# Antibody variants against a heavy-metal-associated domain-containing protein

The target is a heavy-metal-associated domain-containing protein from Betaproteobacteria.

Target sequence: MYQFNVEGMTCDHCAASITRSVQSVDPKAAVAVDIPSEQVRVETARSLADIEAAIVEAGYTVNSRHD

Starting antibody Fv, numbered sequentially along each chain: VH: EVQLVQSGAEVKKPGESLKISCKGSGYKFEYSRIGWVRQMPGKGLEWMGMIRPRYSEIYYSEKFKVQVTISADKSISTAYLQWSSLKASDTAMYYCARLILRGPNKTLYWGQGTLVTVSS VL: DIVMTQTPLSLSVTPGQPASISCRSSQSLLDDYGFQLLHWYLQKPGQSPQLLIYEASYRASGVPDRFSGSGSGTDFTLKISRVEAEDVGVYYCMQSLEFSLTFGQGTKVEIK

Structure prediction before any mutation:
Amino acid sequence: MYQFNVEGMTCDHCAASITRSVQSVDPKAAVAVDIPSEQVRVETARSLADIEAAIVEAGYTVNSRHD
Amino acid sequence: EVQLVQSGAEVKKPGESLKISCKGSGYKFEYSRIGWVRQMPGKGLEWMGMIRPRYSEIYYSEKFKVQVTISADKSISTAYLQWSSLKASDTAMYYCARLILRGPNKTLYWGQGTLVTVSS
Amino acid sequence: DIVMTQTPLSLSVTPGQPASISCRSSQSLLDDYGFQLLHWYLQKPGQSPQLLIYEASYRASGVPDRFSGSGSGTDFTLKISRVEAEDVGVYYCMQSLEFSLTFGQGTKVEIK
């Protein structure tokens, strides 16, 4: 389980964009986006760096991350 | 600041090999797609393909699939475009671009271009 | 590949007058999440392309508000409300729905 603080998530489309990008790396990933708290949680077998890269590719800034 | 710096202009003969480079700085290189675009003299932009450096995933347009090789070396934040045997029709300007295509960080950065001239 | 068709291919515009460029795609650019994955670039003479409009209608940072984008599905339009000398160059639409990205042919804008 990884948790990311993600800047710039202001709408439901943002959550979907992040989810699609993460699942392009791991189709089995479970992604939970909480827009008010600016948090993205990811259950995955992939590395933290792989998932962070997918969030950045979706066009968002990752401010911090936790294992 | 984000920068993409491409290798210098090349003058080559048909049949020679060539590898041109695109070095990214000011961001985490492996966290963005790098694409290559050809512009033949006086013509429009043509997408050649891209690489996702973190995952080593490479996507070619069908036109260029056999013509070129796209690669990257994450350790030096550099993407490459390579020909094994140049043709005169490869004469063009070649751009690399850092691609973030959606979300609030819509900054797309293009390199300055590498002019490749292939002639006898 | 998704084919992108621009019209017109060339415009000659009196300074201060409006300009409009059309881009048509061979299939819908609407993704499963409601984004129109159509973008506009300007290549000024002797320069690399620069982003003007992303996702059909959003201006990139630093782009003047005289530039606007509209459209959905397969039909998109870029408008310049008042063309200035610095707006000369070639305008391209680009789709990012598929990994095999494609550009329109370009529209050359000149001042007459």

Every structure and binding outcome here is a computed prediction, not a measurement.

## Heavy R102G

Q: Heavy R102 in CDR-H3 only grazes target G59. How does glycine compare, with the starting design as the reference?

A: The variant scores above the start and becomes the reference. Heavy G102 brushes target A58, and light F35 gains packing against target A16. Removing a long, little-used side chain may let the loops settle closer.

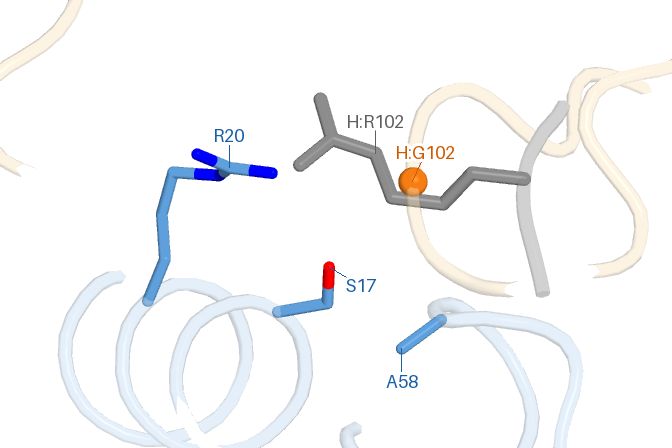
Heavy R102G, with the old side chain gray, the new residue orange, and target S17, R20 and A58 blue. The close-ups each come from a single predicted structure, whose polar contacts are dashed; the text follows the consensus of the predictions, so the two can differ.

## Heavy S32H and light Y33E

Q: Heavy S32 brushes target E57, while light Y33 packs against target A16 and R20 and hydrogen-bonds to target Q23. What do histidine and glutamate do in their places?

A: The ranking is about the same, and the reference stays. Heavy H32 grazes target V56 and E57. Light E33 keeps target A16 and forms a salt bridge with target R20, which may offset the lost tyrosine contacts.

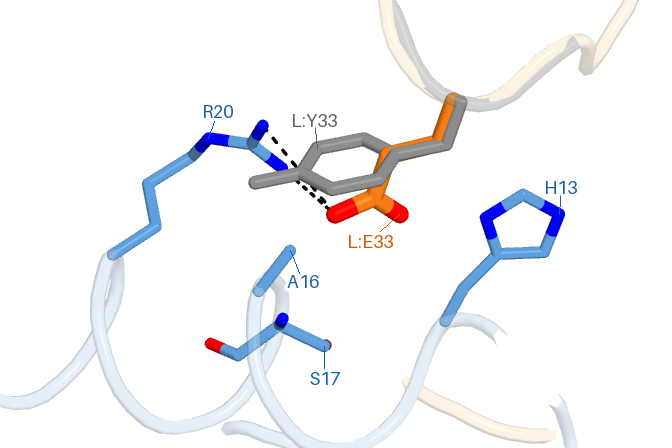
Light Y33E beside target H13, A16, S17 and R20, with the old binder laid onto the new pose.

## Heavy Y31F

Q: Heavy Y31 in CDR-H1 lies against target E52, A53 and V56. What happens without its hydroxyl?

A: Predicted affinity is lower. Phenylalanine keeps those partners, and heavy R98 and L101 gain hydrogen bonds to the target backbone. However, heavy R52, R54 and Y55 lose contacts with target S24, A53 and V25, respectively. The hydroxyl may help position the neighboring CDR-H2 indirectly.

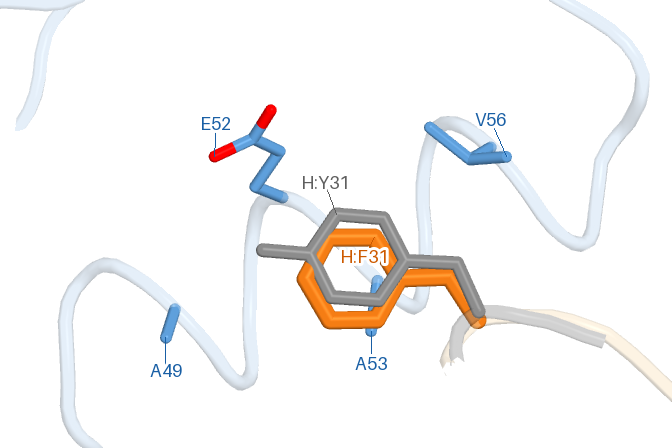
Heavy Y31F with target A49, E52, A53 and V56.

## Heavy P104F

Q: Heavy P104 in CDR-H3 rests against target Y60. How does phenylalanine fare there?

A: It ranks lower than the reference. Heavy F104 finds no lasting partner, and heavy R33 loses its packing against target E57. Proline's rigidity probably helps shape this loop.

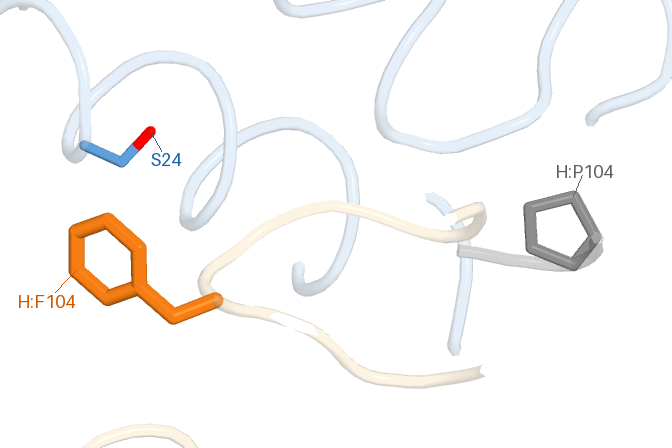
Heavy P104F with target S24, the old binder superposed on the new pose.

## Heavy Y55K, heavy G102V and light Y33F

Q: Heavy Y55 packs against target V25 and D50 and hydrogen-bonds to the backbone of target D50 and A54. Heavy G102 brushes target A58, and light Y33 contacts target A16, R20 and Q23. What follows from changing all three?

A: The modelled interface deteriorates sharply. The variant cannot be placed reliably on the target, so its contacts cannot show which substitution is responsible.

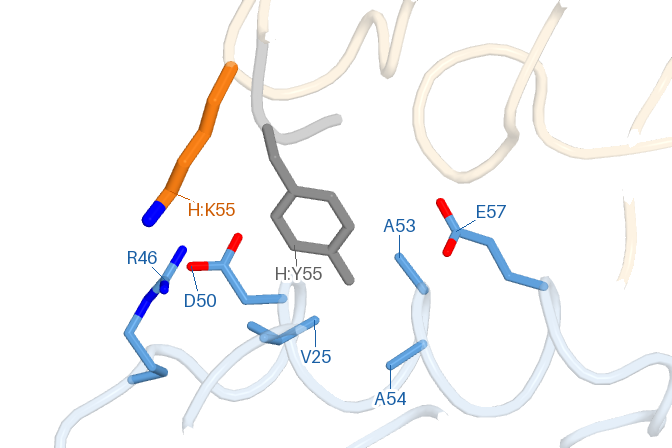
Heavy Y55K, laid onto the earlier design's pose, with target V25, R46, D50, A53, A54 and E57.

## Heavy N105H

Q: Heavy N105 in CDR-H3 hydrogen-bonds to the backbone of target G59. What is the effect of histidine?

A: The variant scores below the reference, and its pose is uncertain. A compact amide may fit against this target loop more easily than a ring.

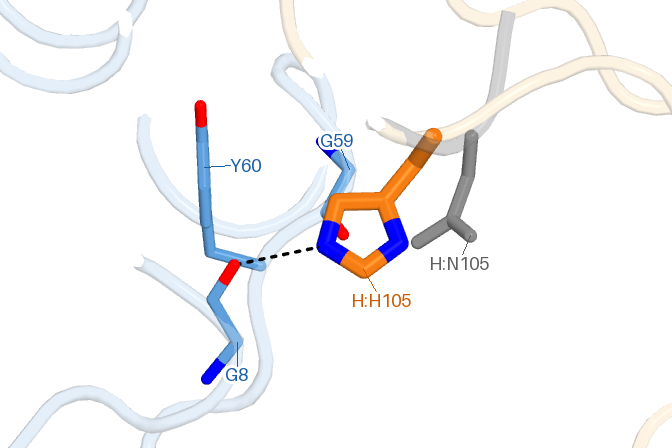
Heavy N105H with target G8, G59 and Y60.

## Heavy G102P and light F35I

Q: Heavy G102 grazes target A58, and light F35 in CDR-L1 packs against target H13 and A16. How do proline and isoleucine compare?

A: Together they give lower predicted affinity. Heavy P102 just reaches target G59, while light I35 has no stable contact. The lost aromatic surface, a stiffer CDR-H3, or both could be the cause.

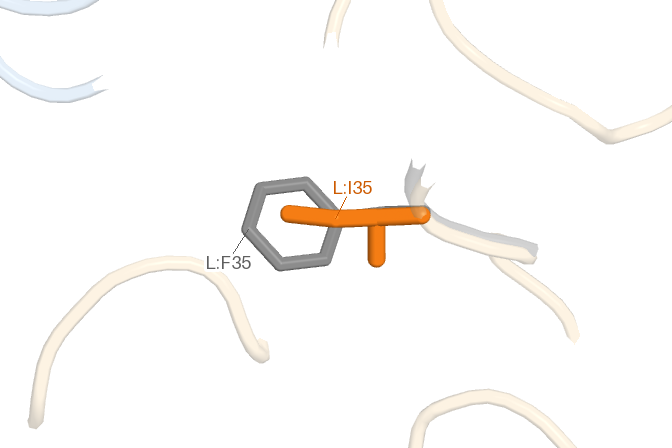
Light F35I, with the old binder laid onto the new pose and no target residue close enough to draw.

## Heavy Y55K and heavy G102R

Q: Heavy Y55 engages target V25, D50 and A54, and heavy G102 brushes target A58. What if the first becomes lysine and the second returns to arginine?

A: This variant ranks far lower and has no dependable pose. Arginine already ranks below glycine at heavy 102, and losing the tyrosine ring plausibly adds to the cost.

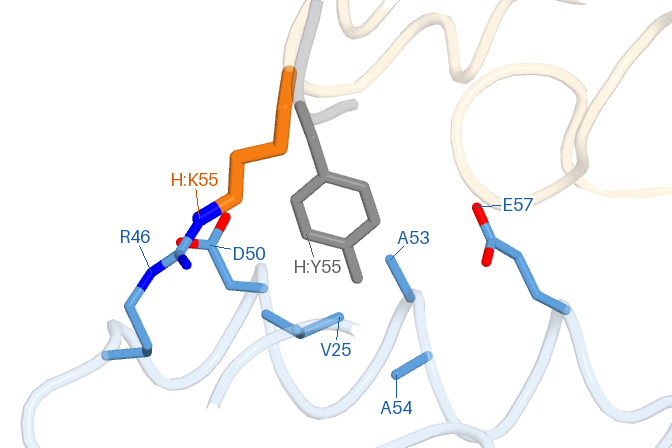
Heavy Y55K superposed on the earlier design's pose, beside target V25, R46, D50, A53, A54 and E57.

## Heavy Y31P

Q: Heavy Y31 covers target E52, A53 and V56. What does proline do here?

A: Predicted affinity is far lower, and no trustworthy pose emerges. Proline removes the ring that both tyrosine and phenylalanine lay against the target helix, and it may also distort CDR-H1.

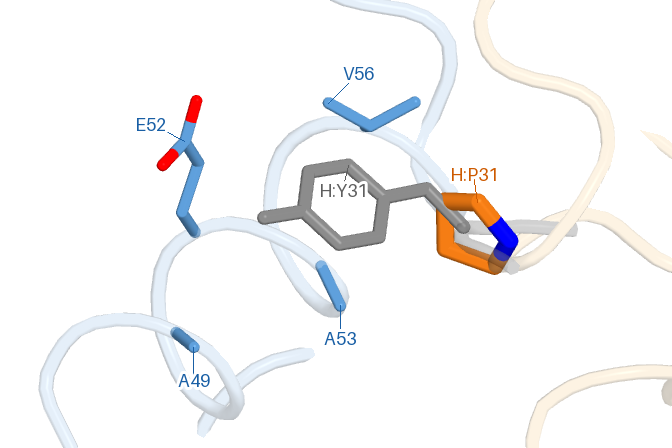
Heavy Y31P with target A49, E52, A53 and V56.

## Heavy P53V and light E55N

Q: Neither heavy P53 in CDR-H2 nor light E55 in CDR-L2 touches the target consistently. What comes of valine and asparagine?

A: The modelled interface improves, and this variant becomes the reference. Neither new residue makes a lasting contact. Elsewhere, heavy Y55 gains a hydrogen bond to target D50, heavy R98 gains one to the backbone of target V56, and heavy P104 meets target H13. Heavy R33, R54 and Y55 each lose some packing. The effect seems indirect, and the contacts do not clearly explain it.

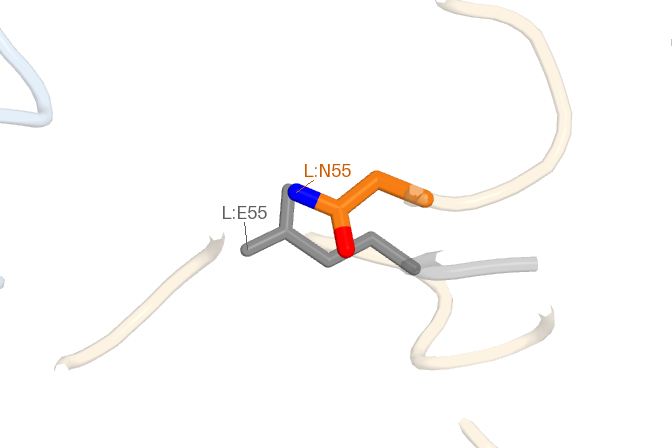
Light E55N, with no target residue near enough to draw.

## Heavy R54Y, heavy L99I and light Y33F

Q: Heavy R54 packs against target A49 and D50, forming a salt bridge with the latter. Heavy L99 grazes target E57, and light Y33 lies on target A16 and R20. How do these substitutions fare together?

A: Predicted affinity is higher, and all three pass into the new reference. Heavy Y54 hydrogen-bonds to target D50 and packs against it and target A53. Heavy I99 still grazes target E57, and light F33 covers target A16 and T19.

Heavy R33 and Y55 regain their packing, while heavy Y31 loses target E52 and heavy R98 loses its bond to target V56. A ring at heavy 54 may suit this alanine-rich helix, though no substitution is tested alone.

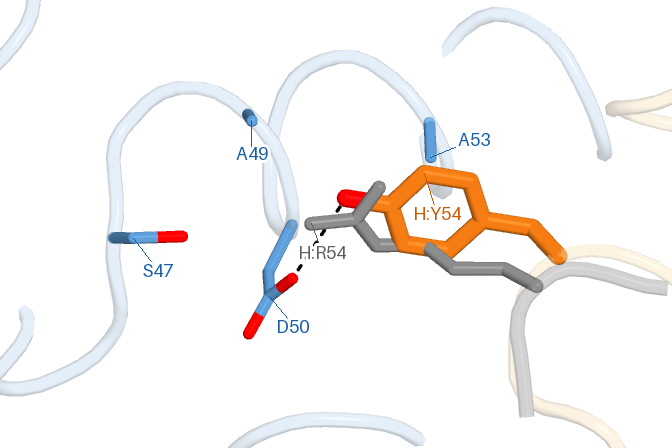
Heavy R54Y with target S47, A49, D50 and A53.

## Heavy Y55F

Q: Heavy Y55 rests on target V25 and D50 and hydrogen-bonds to the backbone of target D50 and A54. What does removing its hydroxyl do?

A: The variant scores about level with the reference, which stays. Heavy F55 packs against target V25, D50, A53, A54 and E57. Broader packing apparently makes up for the missing hydrogen bonds.

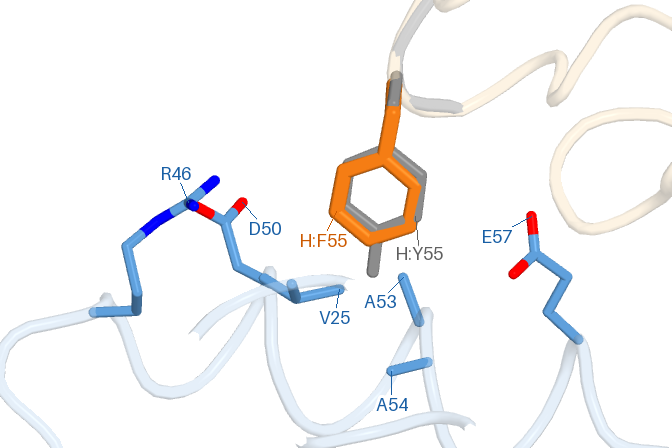
Heavy Y55F with target V25, R46, D50, A53, A54 and E57.

## Heavy Y55K, heavy G102S and light N55E

Q: Heavy Y55 contacts target V25, D50 and A54, heavy G102 now shares a backbone hydrogen bond with target A58, and light N55 brushes target H13. What happens with lysine, serine and glutamate?

A: The variant scores far below the reference. In a shifted pose, heavy K55 forms a salt bridge with target D50, light E55 hydrogen-bonds to target H13, and heavy S102 only skims target S17, R20 and A58. Despite some new contacts elsewhere, heavy R52, G103 and P104 lose target S24, Y60 and G8, respectively. The added polar pairings seem insufficient to offset the disruption.

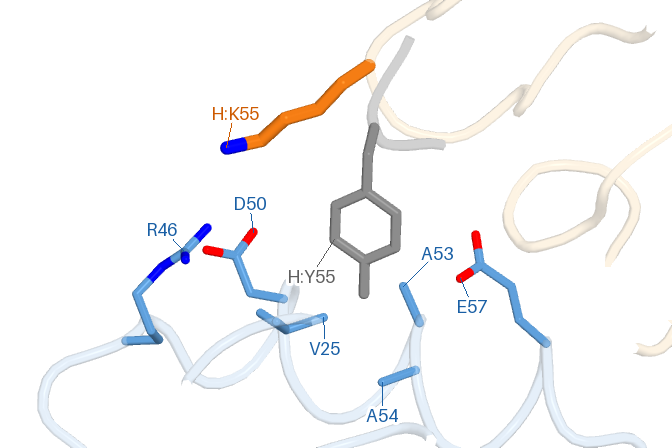
Heavy Y55K near target V25, R46, D50, A53, A54 and E57.

## Heavy Y55K

Q: What if lysine replaces heavy Y55, the partner of target V25, D50 and A54, with nothing else changed?

A: Predicted affinity is much lower. The salt bridge to target D50 forms, but the pose moves, and heavy R52, heavy P104 and light Y54 lose target S24, G8 and H13, respectively. This substitution alone could account for the large drops in the combinations containing it. Since phenylalanine is tolerated, ring packing is probably what matters.

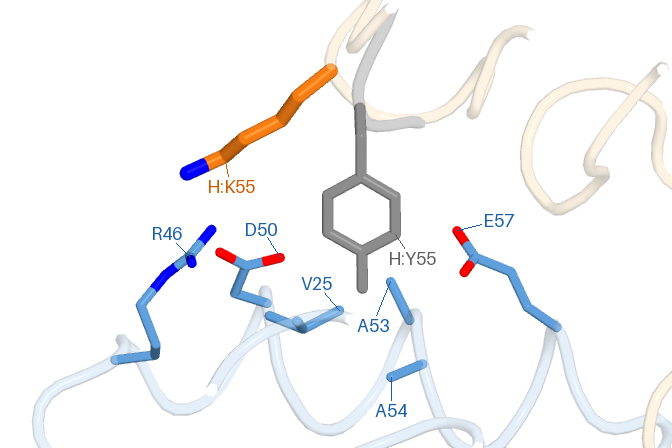
Heavy Y55K with target V25, R46, D50, A53, A54 and E57.

## Light Y54S

Q: Light Y54, a framework residue, leans on target H13. How does the smaller serine compare?

A: The ranking hardly changes, and the reference is kept. Light S54 makes no lasting contact, so this packing appears dispensable, perhaps because other light-chain rings also meet target H13.

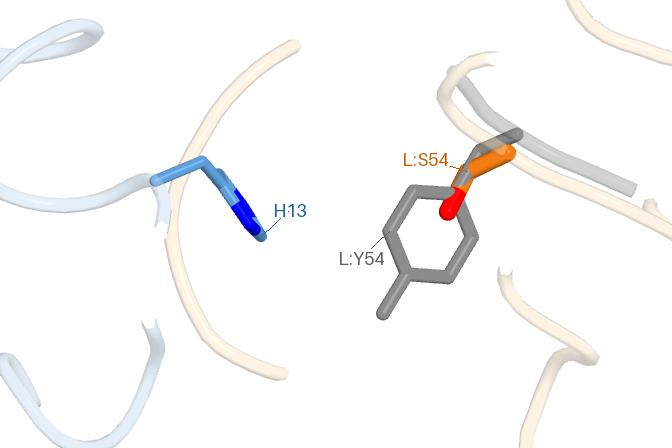
Light Y54S with target H13.

## Light N55H and light F99S

Q: Light N55 grazes target H13, and light F99 in CDR-L3 packs against target S24. What do histidine and serine bring?

A: The modelled interface deteriorates. Light H55 packs against target H13 and light D31 gains a salt bridge with target R20. However, light S99 has no stable contact, and light L97 loses its backbone hydrogen bond to target R20. Removing the ring may loosen CDR-L3, but the two effects cannot be separated.

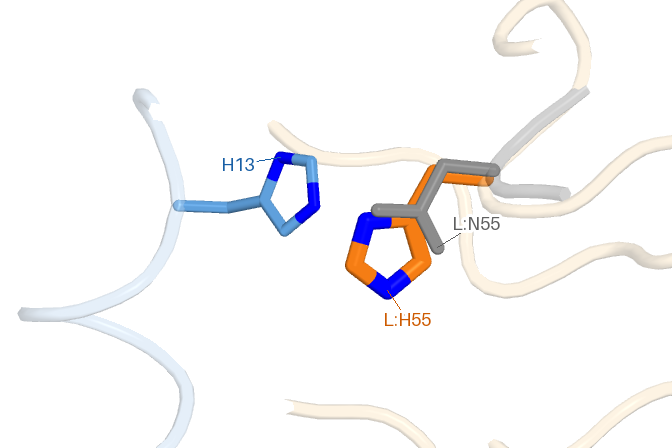
Light N55H with target H13.

## The final design and what the target wants

The best design carries heavy P53V, R54Y, L99I and R102G with light Y33F and E55N. Its predicted affinity is far higher than that of the start, and its interface is modelled with confidence.

Final sequence: VH: EVQLVQSGAEVKKPGESLKISCKGSGYKFEYSRIGWVRQMPGKGLEWMGMIRVYYSEIYYSEKFKVQVTISADKSISTAYLQWSSLKASDTAMYYCARIILGGPNKTLYWGQGTLVTVSS VL: DIVMTQTPLSLSVTPGQPASISCRSSQSLLDDFGFQLLHWYLQKPGQSPQLLIYNASYRASGVPDRFSGSGSGTDFTLKISRVEAEDVGVYYCMQSLEFSLTFGQGTKVEIK

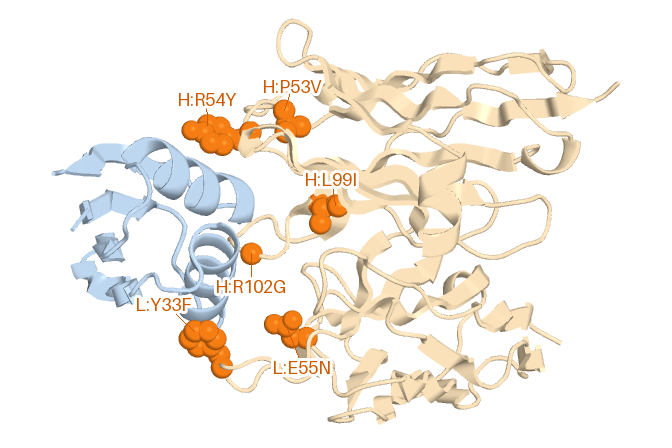
The whole final complex, with the target pale blue, the binder pale orange, and side chains that differ from the start as orange spheres.

The predictions favor aromatic rings against the target helix bearing D50, A53 and V56. Heavy 55 takes tyrosine or phenylalanine, heavy 31 prefers tyrosine, and heavy Y54 belongs to a favorable combination. Nearby, heavy R33 and R52 form salt bridges with target E57, although neither is varied.

In CDR-H3, the predictions favor compact residues along the target's A58 to Y60 stretch and G8: glycine at heavy 102, proline at heavy 104 and asparagine at heavy 105. Light F33 and F35 cover the target helix around A16, and light F99 meets target S24, though these rings are tested only in combinations. Light 54 tolerates serine.

The substitutions most clearly to avoid are lysine at heavy 55 and proline at heavy 31, followed by the bulkier residues tried at heavy 102, 104 and 105. At heavy 55 especially, a modelled salt bridge does not make up for a well-packed ring.